The target is a PTS EIIB type-1 domain-containing protein from Streptomyces.

Target sequence: MPALSGEQDPGPASGEPGPDALAILRGVGGRENVTRLTHCFVRLRFRLSDPDATDLDALRAHPLVAFAVWQADELHIAPRRDLFRLFAELREALGAAGTP

Starting antibody Fv, numbered sequentially along each chain: VH: QVQLVQSGAEVKKPGASVKVSCKASGYTFTSSNMHWVRQAPGQGLEWIGYIGPGSGSTYYNQKFKNRVTMTRDTSTSTAYMELSRLRSEDTAVYYCARRTQSRKLPTPLIDIWGQGTTLTVSS VL: DIQMTQSPSSLSASVGDRVTITCKASQSVSYEDIHLLNWYQQKPGKAPKLLIYAASNLQSGVPSRFSGSGSGTDFTLTISPVQAEDFATYYCQQDLSYPLTFGAGTKLELK

Predicted starting complex, target first:
Amino acid sequence: MPALSGEQDPGPASGEPGPDALAILRGVGGRENVTRLTHCFVRLRFRLSDPDATDLDALRAHPLVAFAVWQADELHIAPRRDLFRLFAELREALGAAGTP
Amino acid sequence: QVQLVQSGAEVKKPGASVKVSCKASGYTFTSSNMHWVRQAPGQGLEWIGYIGPGSGSTYYNQKFKNRVTMTRDTSTSTAYMELSRLRSEDTAVYYCARRTQSRKLPTPLIDIWGQGTTLTVSS
Amino acid sequence: DIQMTQSPSSLSASVGDRVTITCKASQSVSYEDIHLLNWYQQKPGKAPKLLIYAASNLQSGVPSRFSGSGSGTDFTLTISPVQAEDFATYYCQQDLSYPLTFGAGTKLELK
């Protein structure tokens, strides 16, 4: 799809991550801070370029976050529900910013 | 040396408000969240909430959310907690405490506490 | 909310004794081998002082006579041997989820 007028400057409605995914991105230091995102059965796993840009208090205050902890050099976030939806929204937001 | 210095003791009547200050020194004020905890006489510790001093973002324990306001002044490295509609049950020592940001530990620590501010609410 | 139950509420000990204080969380505060449970010491008129973080790690400057252990919902703080300066109140605190919650405290008194 070509850069339609207004559309690939992403139309705010289509393909836009929901507020939960955006809050998680802010808590991990923004899209530019994420160098890798994976998941397991119960967790999102973030590798970050600047660990000091995280705000674990904000992450743990979020209703969908059961916990957020560092393990090795990754930040692990366990959502209370909707893991795969959150992962898909995060991947879309990170792909739109050019993050692999 | 990291230090949190709080304002002095307060005596208030029910229905009034109090604003406690917490001046930080020895670290970059905007890089660490500030938590507030209180302790009623002879009782344990009760978490009130935190403020992110860079962003100004706050999160309050539901018990207090309609009566507490946390603010800060980054130019003086000072955090504030205001509690309104005071009751006798609000008589307590109020502490500020920082949570350090730069950690590879499982979670950043609440490691430095202010000296406490005693609030007495009586008719 | 995660409720933290400490026992005993108070105990008496002599200098040189070994004491053990327990803390039980209403639900697990552990994530695999990570335990989001801290211990604080508080002396009268003073702010709490962090002793142990993540269940078993001594904070800098804390003497090795303090130790912590446990996982899941059940945790202990051990002081061995008790010294004169250790007579204080001890609090456990969970750091897994908000609101942050503390145990009601255990007062350690000189026998």

All structures and binding outcomes here are computed, not measured.

Problem: What is the expected binding outcome of heavy R99Y relative to the starting design?

Solution: Binding is likely to be greatly impaired. Heavy R99, in CDR-H3, lies against target D57 and forms a salt bridge with it, despite the like charge of target R60 nearby. Tyrosine cannot supply that charge pairing, a plausible reason why the variant has no reliable modelled pose. The start remains the working design.

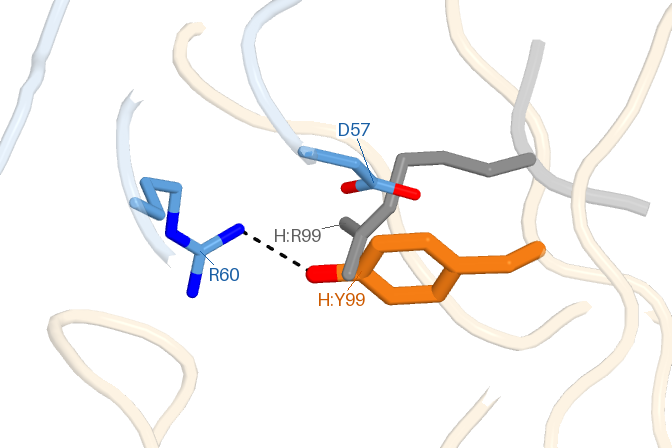
Heavy R99Y beside target D57 and R60, with the old side chain gray, the new one orange and target residues blue. Each close-up shows one of several predicted models, with close polar atoms joined by dashes; the text goes by what most predictions agree on, which may be fewer bonds.

Problem: Is binding preserved in the variant with heavy R99E and light I34D?

Solution: No, predicted binding is sharply reduced, and both substitutions are dropped. Glutamate puts a negative charge where arginine paired with target D57, while aspartate replaces a CDR-L1 isoleucine that rests against target Q71. Charge repulsion is a reasonable suspect, but the variant cannot be placed with confidence and neither substitution is tested alone.

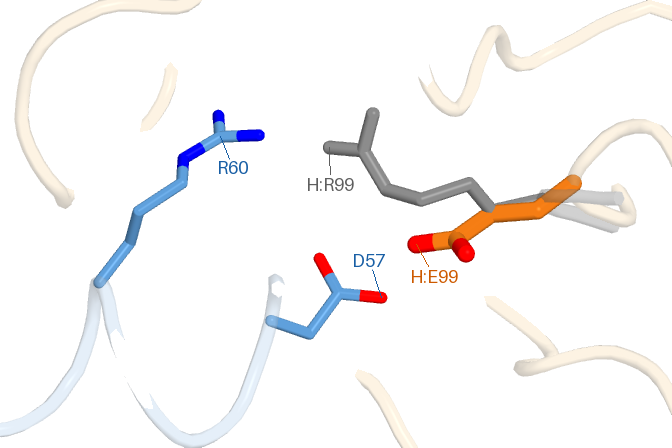
Heavy R99E laid onto the earlier design's pose, with target D57 and R60.

Problem: Should heavy R99D with light E32D be considered a gain-of-binding variant?

Solution: No, it is predicted to lose heavily, so the working design stands. Heavy 99 again turns acidic beside target D57. The shorter acid at light 32 may also struggle to keep the salt bridge to target R43 and the hydrogen bond to target Q71, though no dependable pose shows this. Each variant lacking heavy R99 fares badly, which suggests that its positive charge matters.

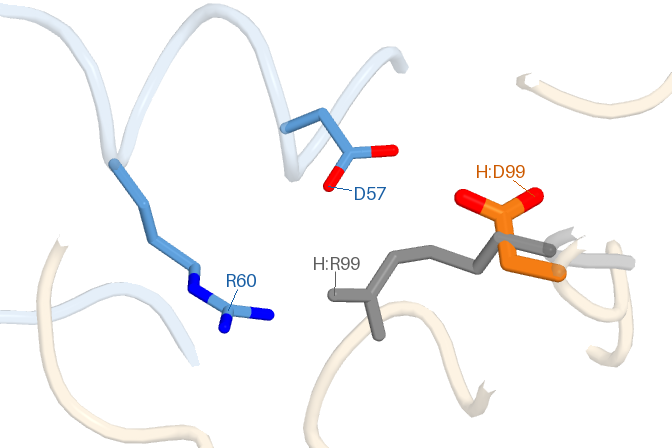
Heavy R99D laid onto the earlier design's pose, near target D57 and R60.

Problem: Would you keep the heavy L105M variant or drop it?

Solution: Either way, computed binding hardly shifts. Leucine and methionine both only graze target W70 from CDR-H3, so exchanging these hydrophobic side chains probably changes little. The working design retains leucine.

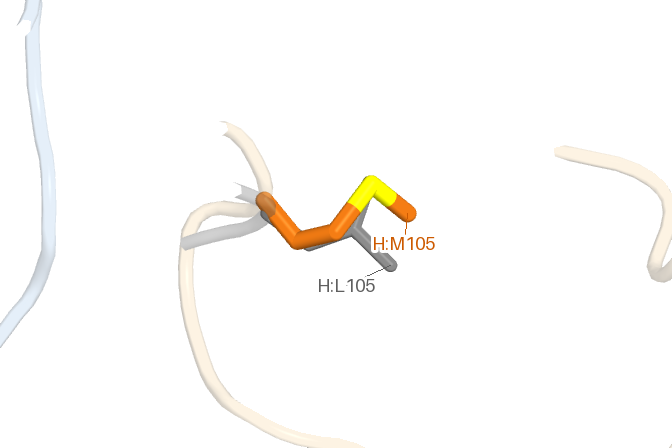
Heavy L105M, with no target residue close enough to draw.

Problem: Is binding enhanced by light I34Y together with light L96D?

Solution: Yes, predicted binding is enhanced, and this becomes the working design. Light 34 exchanges isoleucine's contact with target Q71 for tyrosine packing against target F67 and V69, a hydrophobic strand surface that should suit an aromatic ring. Light L36 also reaches target F67. Meanwhile, light 96 loses its contact with that phenylalanine, and light D95 loses its salt bridge to target R60. The new packing may outweigh these losses, but the gain belongs to the pair.

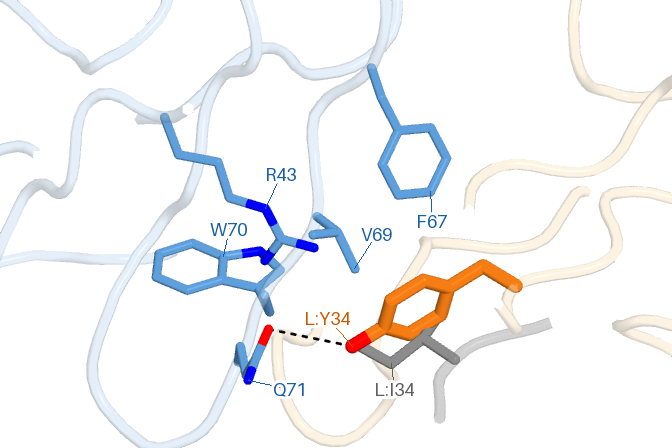
Light I34Y with target R43, F67, V69, W70 and Q71.

Problem: Does heavy Q101R with light E32Q weaken or strengthen the binder's grip?

Solution: It greatly weakens the modelled grip, and neither substitution is kept. In the working design, heavy Q101 only brushes target D52, while light E32 forms a salt bridge with target R43. Neutral glutamine cannot keep that bridge, and arginine may be too long for heavy 101. The variant's pose is uncertain, and either change could be responsible.

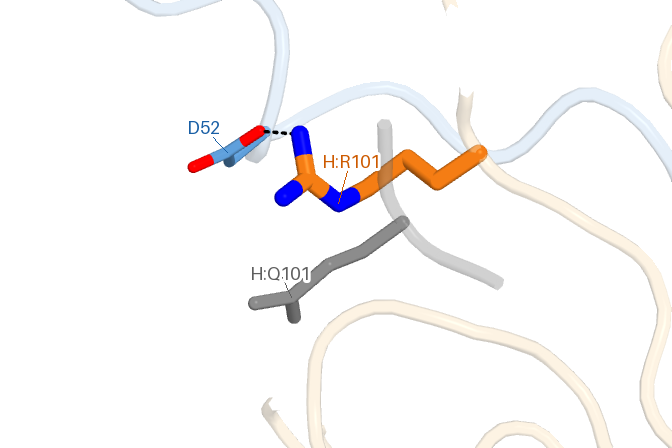
Heavy Q101R with target D52.

Problem: How is heavy S32N expected to bind relative to the working design?

Solution: Binding is likely improved, and the substitution is carried forward. Neither serine nor asparagine at this CDR-H1 position touches the target consistently. Elsewhere, light D95 gains a backbone hydrogen bond to target R60, and heavy T107 stops packing against that arginine. These contacts do not clearly explain the gain.

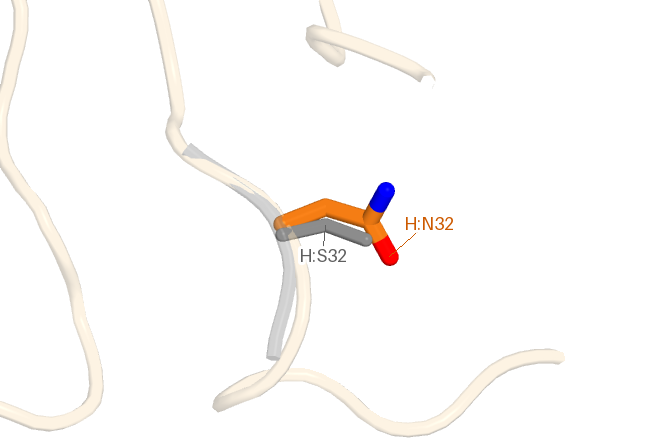
Heavy S32N, with no target residue near enough to show.

Problem: Is binding preserved in the heavy Q101I variant?

Solution: No, it is predicted to fall steeply, so glutamine stays. In the current working design, heavy Q101 hydrogen-bonds to target T54 and to the backbone of target T54 and L56. Isoleucine instead leans on target D52, and heavy N33 gains packing against target D57. These contacts seem a poor trade for hydrogen bonds that a nonpolar side chain cannot make.

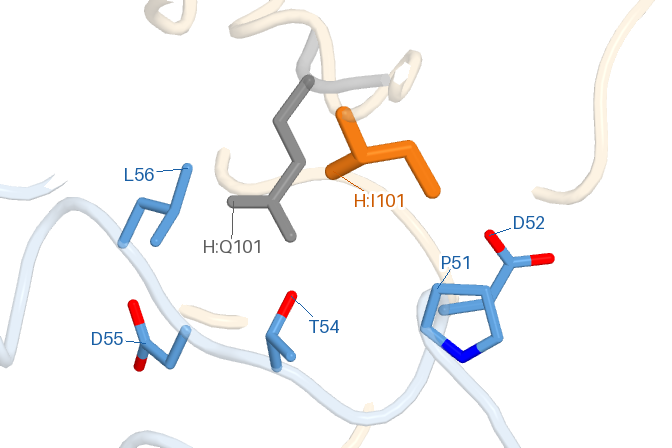
Heavy Q101I with target P51, D52, T54, D55 and L56.

Problem: Does heavy R103Y count as a gain-of-binding variant?

Solution: No, it shows a large computed loss and is set aside. Heavy R103 in CDR-H3 lies along target P51 and W70 and forms a salt bridge with target D73. Tyrosine yields no trustworthy pose, perhaps because it cannot match arginine's combination of a flexible packing surface and a charged tip.

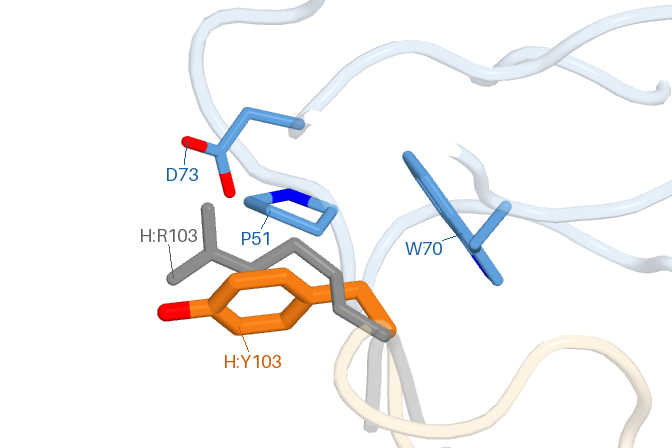
Heavy R103Y with target P51, W70 and D73.

Problem: Would you keep light D96R or drop it?

Solution: Keep it; predicted binding improves, and it joins the working design. Aspartate at this CDR-L3 position has no lasting target contact, whereas arginine hydrogen-bonds to the backbone of target A66. Its reach and hydrogen-bond donors appear to outweigh any repulsion from nearby target R80.

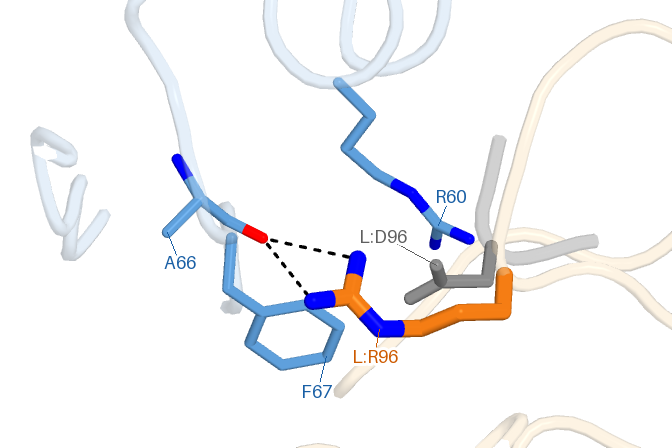
Light D96R with target R60, A66 and F67.

Problem: Is binding enhanced by light Y98I?

Solution: No, expected binding is diminished, and tyrosine is retained. Light Y98 hydrogen-bonds to target D57 and covers the helical target residues D57, R60 and A61. Isoleucine reaches only target A61, so both the hydroxyl and the broad ring probably contribute.

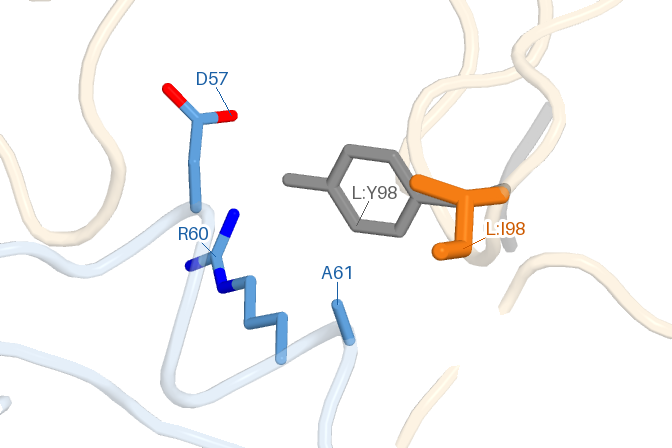
Light Y98I with target D57, R60 and A61.

Problem: Would you say heavy P108M weakens or strengthens the grip on the target?

Solution: Neither; the predicted grip is essentially unchanged, and proline stays. Methionine keeps proline's packing against target L56 and R60 and adds target D57. The surrounding CDR-H3 contacts shift: heavy T107 gains a hydrogen bond to target R60, while heavy Q101 and P106 lose theirs to the backbone of target T54 and W70, respectively. Gains and losses may roughly cancel.

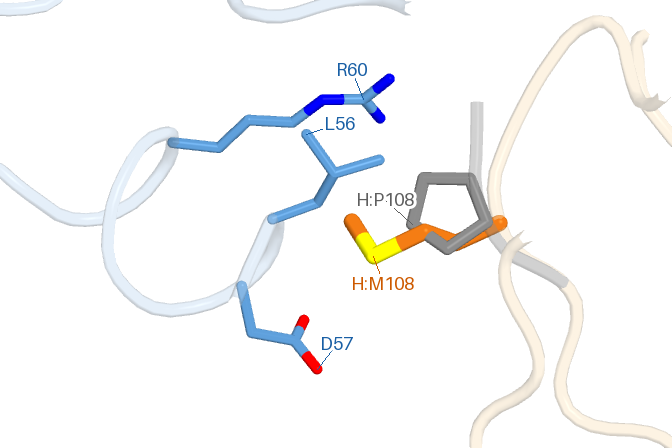
Heavy P108M with target L56, D57 and R60.

Problem: What binding outcome is expected for heavy H35R relative to the working design?

Solution: Binding is likely impaired, so histidine remains. Its hydrogen bond from CDR-H1 to target D57 becomes a salt bridge, and heavy T107 gains a hydrogen bond to target R60. However, heavy P106 loses its backbone bond to target W70, and heavy T107 and P108 lose packing against target F67 and R60, respectively. The longer side chain may disturb CDR-H3 more than the charge pair repays.

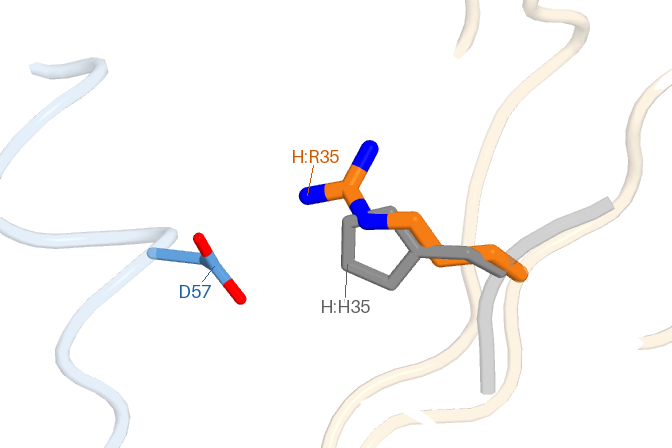
Heavy H35R with target D57.

Problem: Does the light D95W variant preserve binding?

Solution: No, modelled binding is much reduced, and the variant is dropped. Light D95 holds target R60 through a salt bridge and a backbone hydrogen bond, whereas tryptophan merely skims target D57. Heavy P106 switches its backbone bond from target W70 to R60, and CDR-H3 loses packing against target F67 and L56. Lost charge and added bulk may both be to blame.

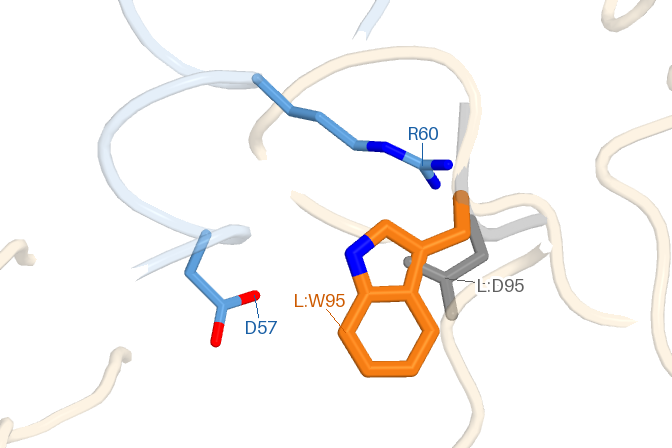
Light D95W with target D57 and R60.

Problem: Should heavy Y59R be considered a gain-of-binding variant?

Solution: No, the predicted effect is neutral, and tyrosine stays. Both side chains rest against target A61 from CDR-H2, suggesting that this contact does not require a ring. Elsewhere, heavy Q101 gains packing against target L56 and light D95 loses its salt bridge to target R60.

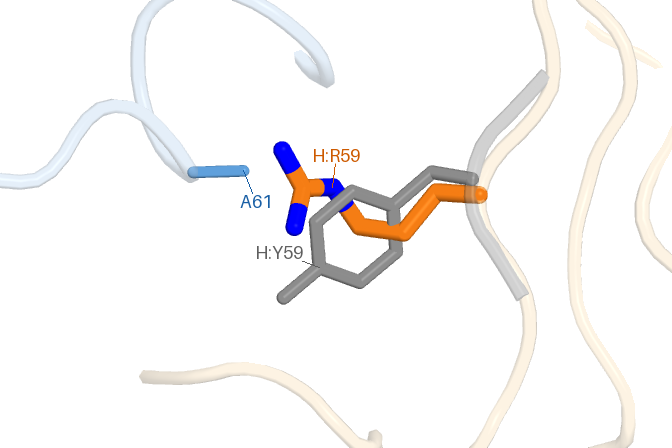
Heavy Y59R with target A61.

The best design overall carries heavy S32N, light I34Y and light L96R, the last reached by way of aspartate. It is predicted to bind far better than the start, and its interface is modelled with confidence.

Final design: VH: QVQLVQSGAEVKKPGASVKVSCKASGYTFTSNNMHWVRQAPGQGLEWIGYIGPGSGSTYYNQKFKNRVTMTRDTSTSTAYMELSRLRSEDTAVYYCARRTQSRKLPTPLIDIWGQGTTLTVSS VL: DIQMTQSPSSLSASVGDRVTITCKASQSVSYEDYHLLNWYQQKPGKAPKLLIYAASNLQSGVPSRFSGSGSGTDFTLTISPVQAEDFATYYCQQDRSYPLTFGAGTKLELK

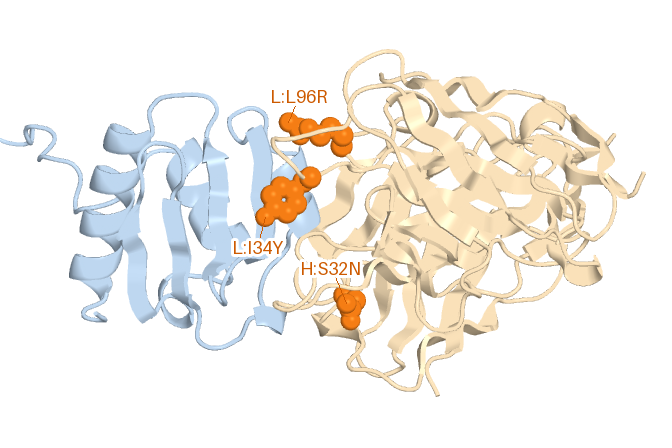
The whole final complex, with the target pale blue, the binder pale orange and side chains that differ from the start as orange spheres.

The predictions favor a binder that surrounds target D57 and R60 with complementary groups. Target D57 takes a positive charge from heavy R99 and hydrogen bonds from heavy N33, heavy H35 and light Y98, while target R60 pairs with the small, acidic light D95. In CDR-H3, they favor a polar glutamine at heavy 101 for target T54 and an arginine at heavy 103 for target W70 and D73.

Along the target's strand, the favored combination has an aromatic light Y34 against target F67 and V69 and a long hydrogen-bond donor, light R96, at the backbone of target A66. Light E32 keeps its pairing with target R43, and asparagine is preferred at heavy 32 for no evident contact reason. Heavy 59, 105 and 108 tolerate the substitutions tried, without predicted gain.

The predictions argue against replacing heavy R99 or R103, trading heavy Q101 or light Y98 for isoleucine, and putting larger side chains at heavy 35 or light 95, even when a new salt bridge results.